# Substitutions in a minibinder against a bacterial PIN domain-containing protein

Target, a bacterial PIN domain-containing protein: MRIMIDTNILVSVILFPNARMDEVMKLIIEKHKLVLSSFVINELVEVVNRKFKNKEEAVDRFLSKFPYEMVYTPTKTVPDLFKIRDKKDYPILYTAIIEDVDVFITGDKDFADVDIEKPEILTPAQFLAKYR

Starting minibinder, 70 residues: SVDEERMPMDLLFVHFVQAAHRAKTPDEVRRLAEETKAGFAAEHRESRFYEAFIRKAEAAEQRRLERLAQ

The two are predicted to dock like this:
């Protein structure tokens, strides 16, 4: 499966690793394909430069060594493919849809009520419960 | 812009993917893929993105067919 993760999951994986996130990433690398949007990569770099100034090298190492497919988040999107409470979240899920992503892993509750057939939208715990 | 040029083909592709995910049979997936590629050919054959979207539809068709076979 092609699996996309959001920025907060990436921050957790790279800077605040724990047993759950390690298991998620192990499952992705061993059996699936990590997909990262250009929006998420840019947001990760920006957040780390602003909030975690001593951690830029860890991010650079992860992005240079961990296998992933990068996809582009368009600056112009087809409007109203789905409804989401926070309009800032529209481009990332839109990217997952137009790139035929199978699973979008996020802890953000704003995605929970989105009415789409694909991708599956799962928390890290839900992903492990379903796909181990 | 590049994003505006590809937007009509993105819409056709999204429609295909969402419909193919609901499909219950391989023949329905194949029919949806052929309809989508015909849509690209009918209105976007001259686009610099045409061949890329044909390949994208075929790849998504194949991924869906593999999932149905399981």
């Amino acid at each position: 499966m092609r699996i996309m993760i959001d920025t907060n999951i990436l921050v957790s994986v790279i800077l605040f690793p724990n047993a759950r996130m390690d298991e998620v990433m192990k499952l992705i690398i061993e059996k699936h394909k990590l997909v990262l949007s250009s929006f998420v990569i840019n947001e990760l770099v920006e957040v780390v430069n602003r909030k975690f100034k001593n951690k830029e090298e860890a991010v650079d190492r992860f992005l240079s060594k961990f296998p992933y497919e990068m996809v582009y988040t368009p600056t112009k999107t087809v409007p109203d493919l789905f409804k989401i409470r926070d309009k800032k979240d529209y481009p990332i899920l839109y990217t997952a849809i137009i790139e035929d992503v199978d699973v979008f892993i996020t802890g953000d509750k704003d995605f929970a009520d989105v009415d789409i057939e694909k991708p599956e939208i799962l928390t890290p715990a839900q992903f492990l419960a379903k796909y181990r | 812009s590049v994003d505006e040029e590809r937007m009509p083909m993105d819409l056709l592709f999204v429609h295909f993917v969402q419909a193919a995910h609901r499909a219950k049979t391989p023949d329905e997936v194949r029919r949806l893929a052929e309809e989508t590629k015909a849509g690209f050919a009918a209105e976007h054959r001259e686009s610099r993105f045409y061949e890329a979207f044909i390949r994208k539809a075929e790849a998504a068709e194949q991924r869906r067919l593999e999932r149905l076979a399981q």

The site on the target combined a loop running from Tyr72 to Phe82 with a helix bearing Tyr94, Ile97 and Ile98. Its hydrophobic side chains were accompanied by charged ones, including Lys76, Glu99, Asp100, Glu117 and Lys118. The binder laid helix 1 across this surface, with support from helix 3.

All structures and outcomes here were computed, and no binding was measured. Each mutant carried one substitution in the parent sequence, meaning the best design up to that point.

## E4H

Binder Glu4, near the start of helix 1, rested against target Lys76. The takeaway for E4H was that predicted binding deteriorated, so Glu4 stayed. His4 still touched Lys76 and hydrogen-bonded to it, so the contacts did not explain the loss.

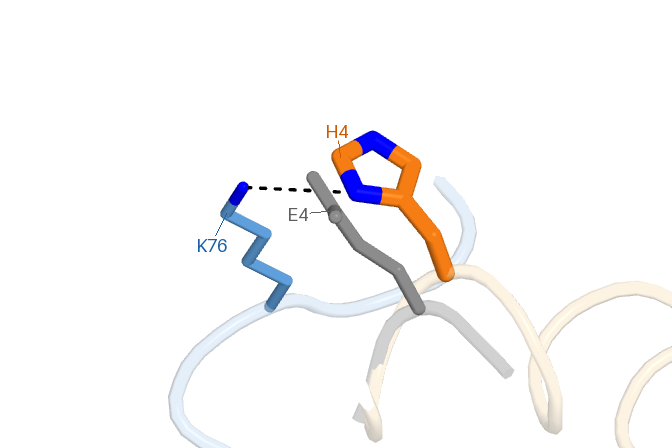
E4H beside target Lys76, with the old side chain gray, the new one orange and the target residue blue. In every panel, a dashed line is a polar contact in that particular model; the discussion ignores those that don't recur across predictions.

## V14F

Binder Val14, midway along helix 1, sat against target Leu81, Ile97 and Ile98. The V14F mutant was predicted to bind far more tightly than the parent sequence and replaced it. Phe14 touched Leu81 and Ile97 but not Ile98, and among other shifts, binder Asp10 gained a hydrogen bond to target Tyr94. The ring probably filled this hydrophobic patch better than valine.

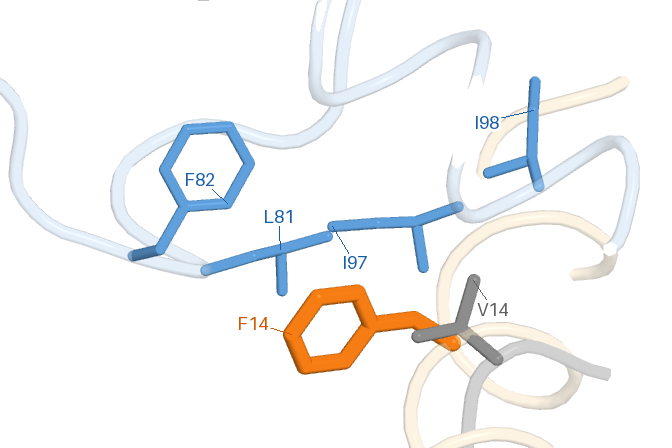
V14F among target Leu81, Phe82, Ile97 and Ile98.

## L12F

Binder Leu12, in helix 1, made no consistent contact with the target. With L12F in place, modelled binding was stronger, and the substitution was carried forward. Phe12 had no lasting contact either. It may have improved packing within the binder, but the interface offered no explanation.

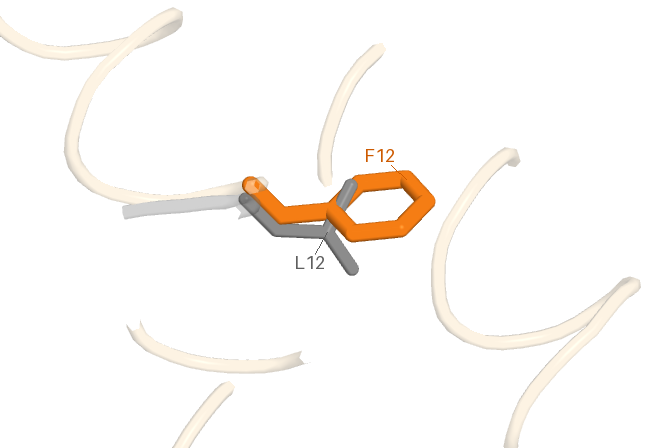
L12F, with no target residue near enough to draw.

## D10Y

Binder Asp10, in helix 1, hydrogen-bonded to target Tyr94 and lay against Ile98. For D10Y, predicted binding deteriorated sharply, and Asp10 was retained. Tyr10 touched both target residues but lost the hydrogen bond. A bulky ring was apparently a poor replacement for a short carboxylate able to pair with the tyrosine hydroxyl.

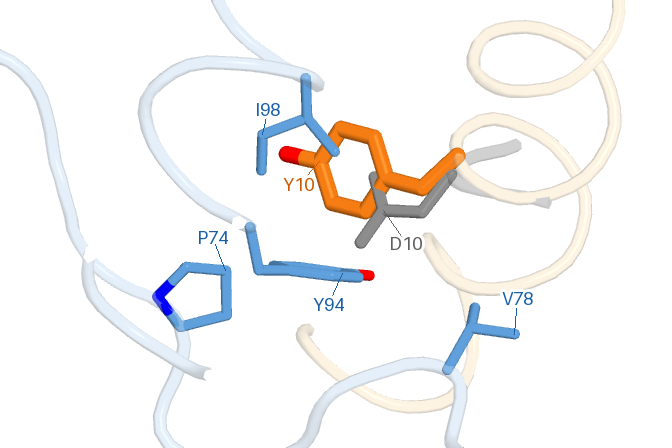
D10Y with target Pro74, Val78, Tyr94 and Ile98.

## D3E

Binder Asp3, early in helix 1, hydrogen-bonded to target Tyr72 and Thr75 and touched Pro74 and Lys76. The D3E mutant was computed to be on par with the parent sequence and was not kept. Glu3 held on to Thr75 and Lys76 only. New contacts elsewhere, including a salt bridge from binder Arg22 to target Glu117, may have compensated, or the lost ones may have mattered little.

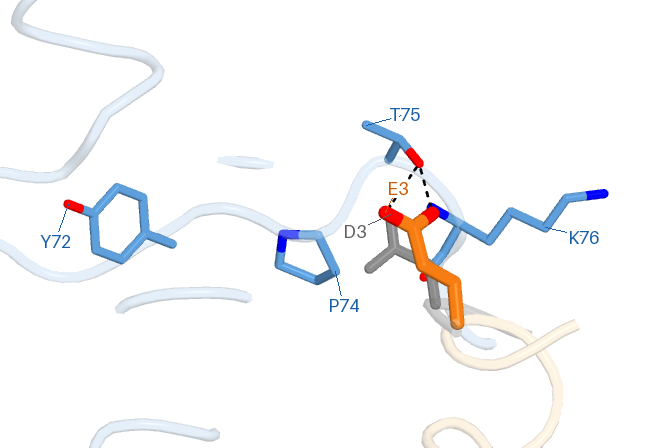
D3E beside target Tyr72, Pro74, Thr75 and Lys76.

## F13M

Binder Phe13, in helix 1, leaned on target Ile98 and Asp100. With F13M in place, predicted binding was stronger, and this mutant became the parent sequence. Met13 touched only Ile98, but binder Phe14 now reached target Phe82, binder Val17 met target Asp100, and binder Arg6 formed a salt bridge with target Glu99. The flexible methionine perhaps let the helix settle better while removing a ring from beside a carboxylate.

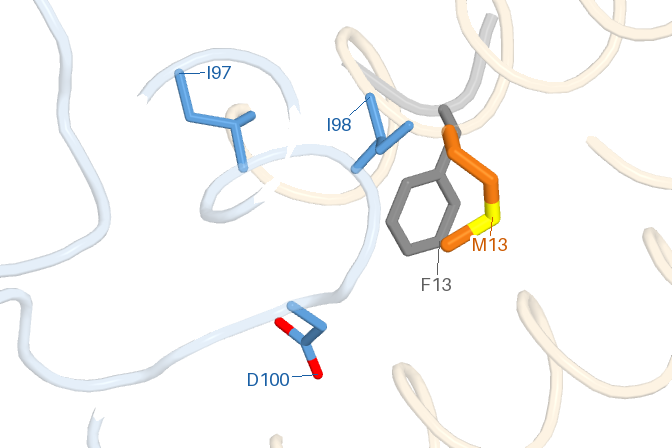
F13M with target Ile97, Ile98 and Asp100.

## Q18R

Binder Gln18, in helix 1, hydrogen-bonded to the backbone of target Glu117 and Lys118. The upshot of Q18R was that modelled binding held steady, so Gln18 remained. Arg18 gave up those bonds and only grazed target Ile97. Either they were dispensable or new binder contacts with target Lys76 offset their loss.

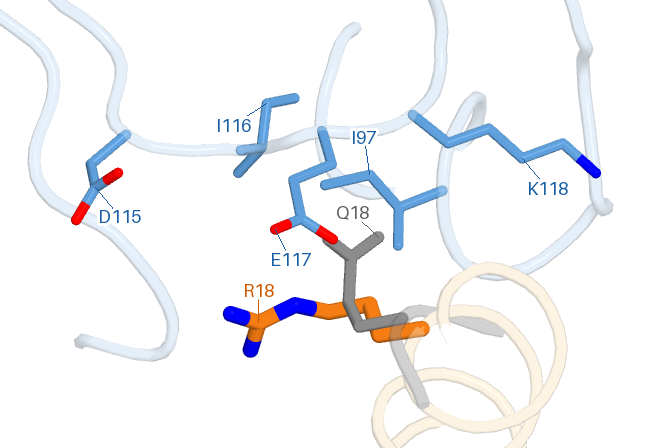
Q18R near target Ile97 and Asp115 through Lys118.

## E4Q

Binder Glu4 by now formed a salt bridge with target Lys76. The E4Q mutant was expected to bind about as tightly as the parent sequence and was set aside. Gln4 lay against the lysine without the charge pairing, suggesting that this salt bridge contributed little and that loss of charge alone did not account for E4H.

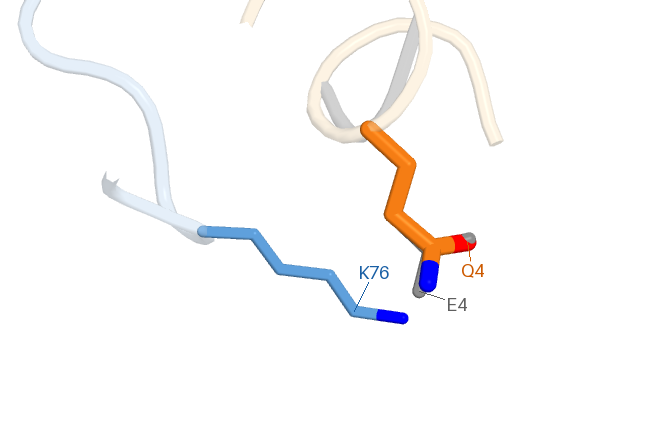
E4Q next to target Lys76.

## D3S

Binder Asp3 still engaged target Tyr72, Pro74, Thr75 and Lys76. With D3S in place, predicted binding was about the same, and Asp3 stayed. Ser3 preserved the hydrogen bonding to Thr75 and the contact with Lys76. Aspartate, glutamate and serine all managed this much, which may have been all the position needed.

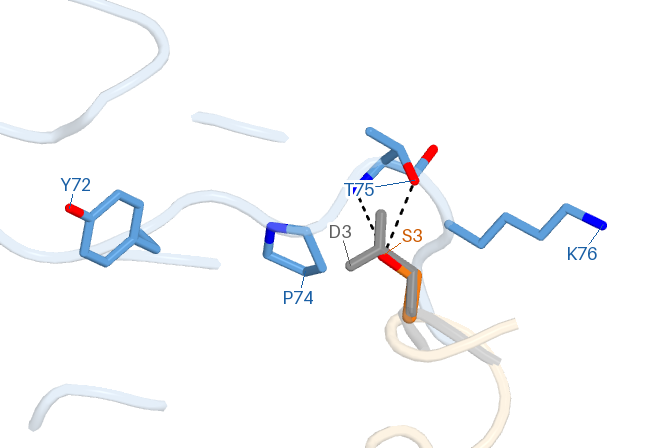
D3S with target Tyr72, Pro74, Thr75 and Lys76.

## L11A

Binder Leu11, in helix 1, touched target Val78. For L11A, computed binding held steady, and the parent sequence was unchanged. Ala11 still reached Val78, so a methyl group seemed sufficient for this hydrophobic contact.

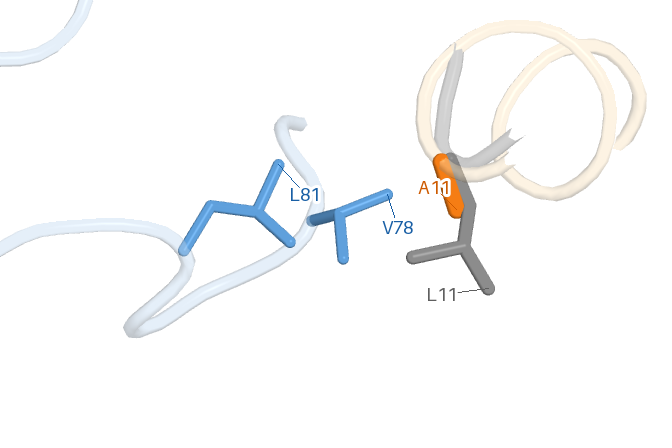
L11A near target Val78 and Leu81.

## D10F

This substitution again replaced binder Asp10, the hydrogen-bond partner of target Tyr94 and a neighbor of Ile98. The D10F mutant was predicted to bind far more loosely and was dropped. Phe10 touched target Pro74, Tyr94 and Ile98 without the hydrogen bond, while binder Asp3 lost its hold on target Tyr72 and Pro74. Both rings tried here probably sacrificed a useful polar interaction and disturbed the start of the helix.

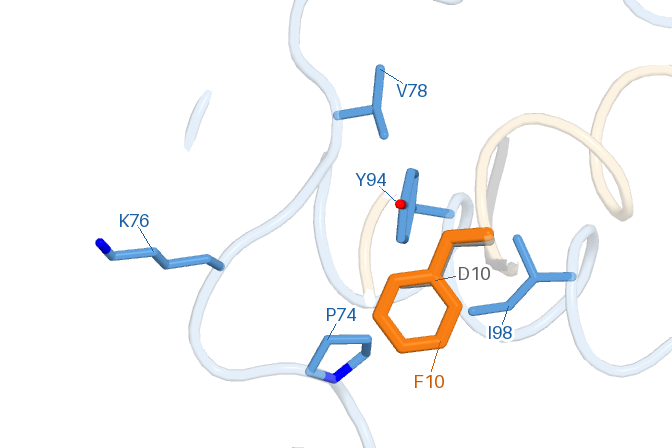
D10F among target Pro74, Lys76, Val78, Tyr94 and Ile98.

## R22H

Binder Arg22, at the far end of helix 1, lay alongside target Glu117. With R22H in place, modelled binding matched that of the parent sequence, which kept Arg22. His22 scarcely reached Glu117, implying that this peripheral contact carried little weight.

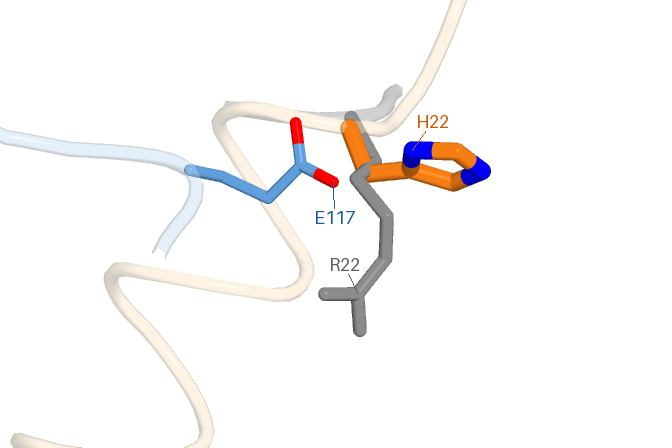
R22H beside target Glu117.

## F14P

Binder Phe14 nestled against target Leu81, Phe82 and Ile97. The result for F14P was a steep fall in predicted binding, so Phe14 stayed. Pro14 touched Leu81, Ile97 and Ile98 but missed Phe82, and binder Met13 lost target Ile98. Proline likely left the patch underfilled and, lacking a backbone amide hydrogen, may also have distorted the helix.

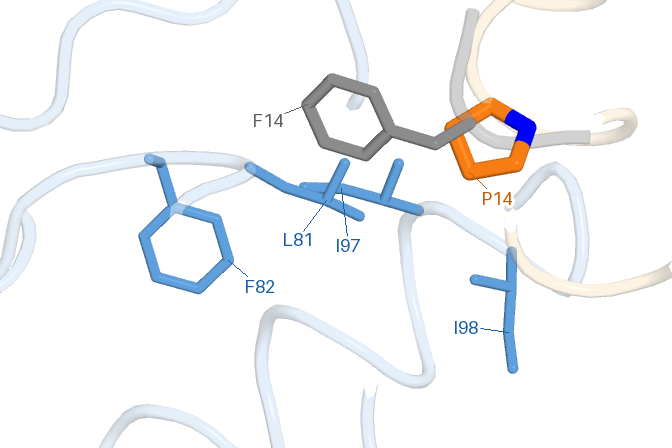
F14P with target Leu81, Phe82, Ile97 and Ile98.

## V17K

Binder Val17, in helix 1, contacted target Asp100 and Lys118. The V17K mutant was computed to bind much more loosely than the parent sequence and was discarded. Yet Lys17 touched target Ile97, formed a salt bridge with Asp100 and hydrogen-bonded to the Val101 backbone. Confining a long, charged side chain and stripping away its water may have cost more than these contacts repaid.

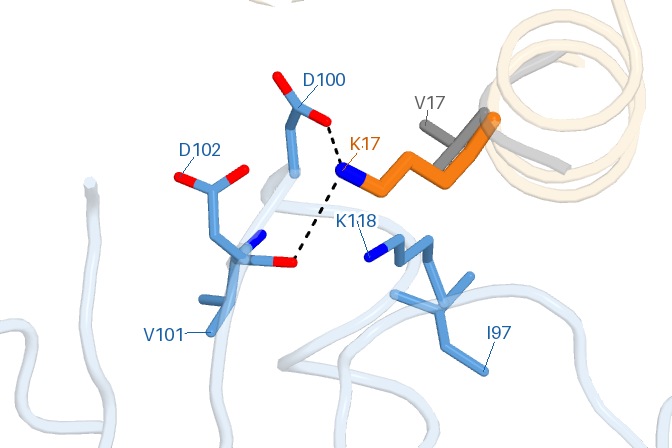
V17K among target Ile97, Asp100, Val101, Asp102 and Lys118.

## H21G

Binder His21, late in helix 1, rested on target Glu117 and Lys118. With H21G in place, predicted binding was essentially unchanged, and the substitution was not adopted. Gly21 merely brushed Glu117, so the imidazole appeared to add little.

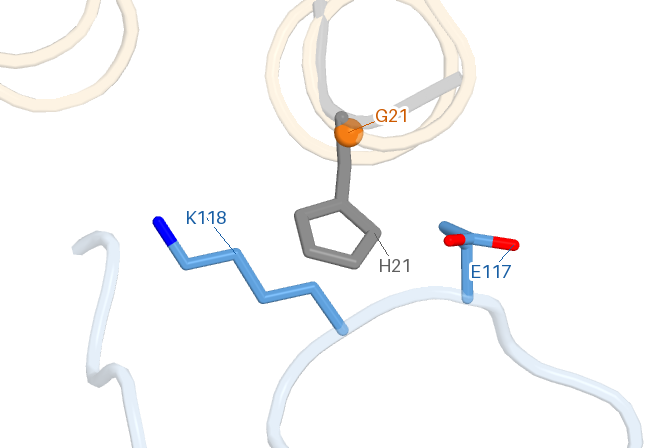
H21G near target Glu117 and Lys118.

## P8A

Binder Pro8, in helix 1, had no persistent partner on the target. For P8A, modelled binding held steady, and Pro8 remained. Ala8 found no partner either, although binder Asp3 traded target Tyr72 and Pro74 for a salt bridge with Lys76. Alanine usually suits helices better, but proline may have been tolerable this near the amino terminus.

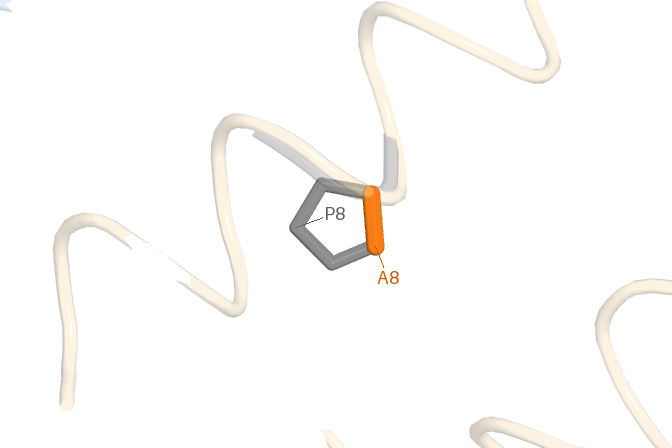
P8A, with no target residue within drawing distance.

## H21Y

Here tyrosine replaced binder His21, which lay against target Glu117 and Lys118. The H21Y mutant was predicted to be level with the parent sequence and was not carried forward. Tyr21 touched the same residues, its larger ring and hydroxyl apparently finding nothing more to engage.

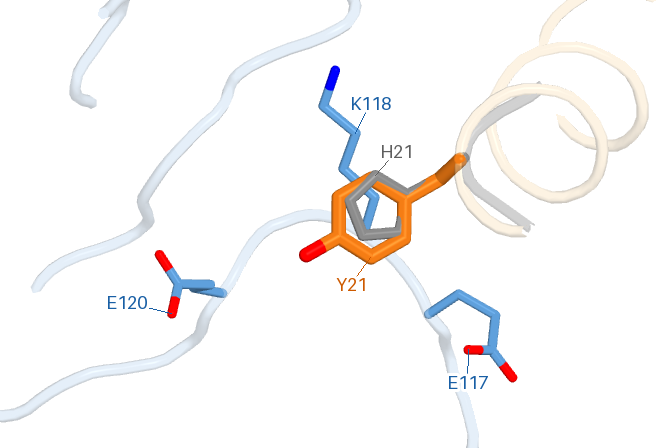
H21Y with target Glu117, Lys118 and Glu120.

## H21F

This mutant exchanged binder His21, next to target Glu117 and Lys118, for a nonpolar ring. With H21F in place, computed binding was about the same, and His21 stayed. Phe21 preserved the contacts, consistent with an edge position largely indifferent to the side chains tried.

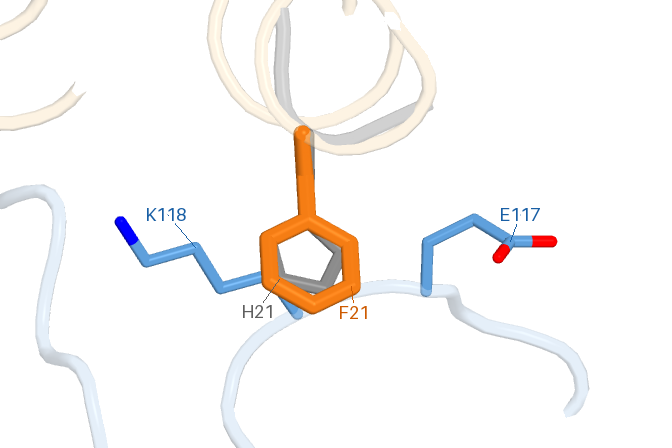
H21F beside target Glu117 and Lys118.

## The design with L12F, F13M and V14F

The best design overall combined V14F, L12F and F13M. It was predicted to bind far better than the start, and its interface was modelled with confidence.

Final sequence: SVDEERMPMDLFMFHFVQAAHRAKTPDEVRRLAEETKAGFAAEHRESRFYEAFIRKAEAAEQRRLERLAQ

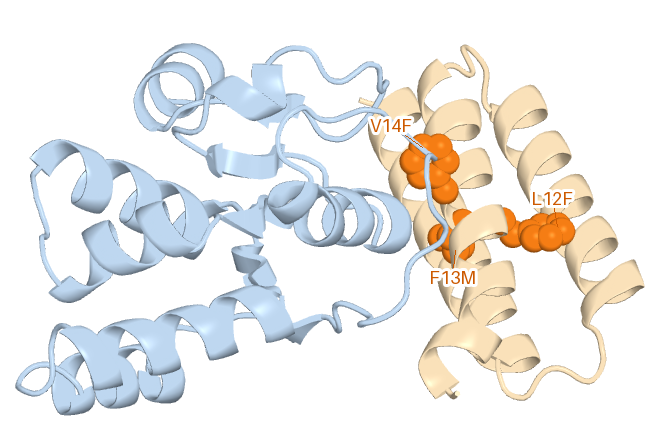
The whole final complex, with the target pale blue, the binder pale orange and the side chains changed by L12F, F13M and V14F as orange spheres.

## What the target wants from a binder

The predictions placed the weight of the interface in the middle of binder helix 1. They favored a large hydrophobic ring at position 14, against target Leu81, Phe82 and Ile97, and a short hydrogen-bond acceptor, aspartate, at position 10, facing target Tyr94. They preferred flexible methionine to phenylalanine at 13, beside target Ile98, and compact valine to lysine at 17. Phenylalanine at 12 also helped, for reasons the contacts did not reveal.

Binder positions 3, 8, 11, 18, 21 and 22 tolerated the substitutions tried without predicted gain, and position 4 accepted glutamine but fared worse with histidine. In helix 3, binder Lys56 and Arg63 formed salt bridges with target Glu99 and Asp100, though their importance went untested.

The predictions argued most strongly against aromatic rings at binder position 10, proline at 14 and lysine at 17, even where the new side chain picked up contacts of its own.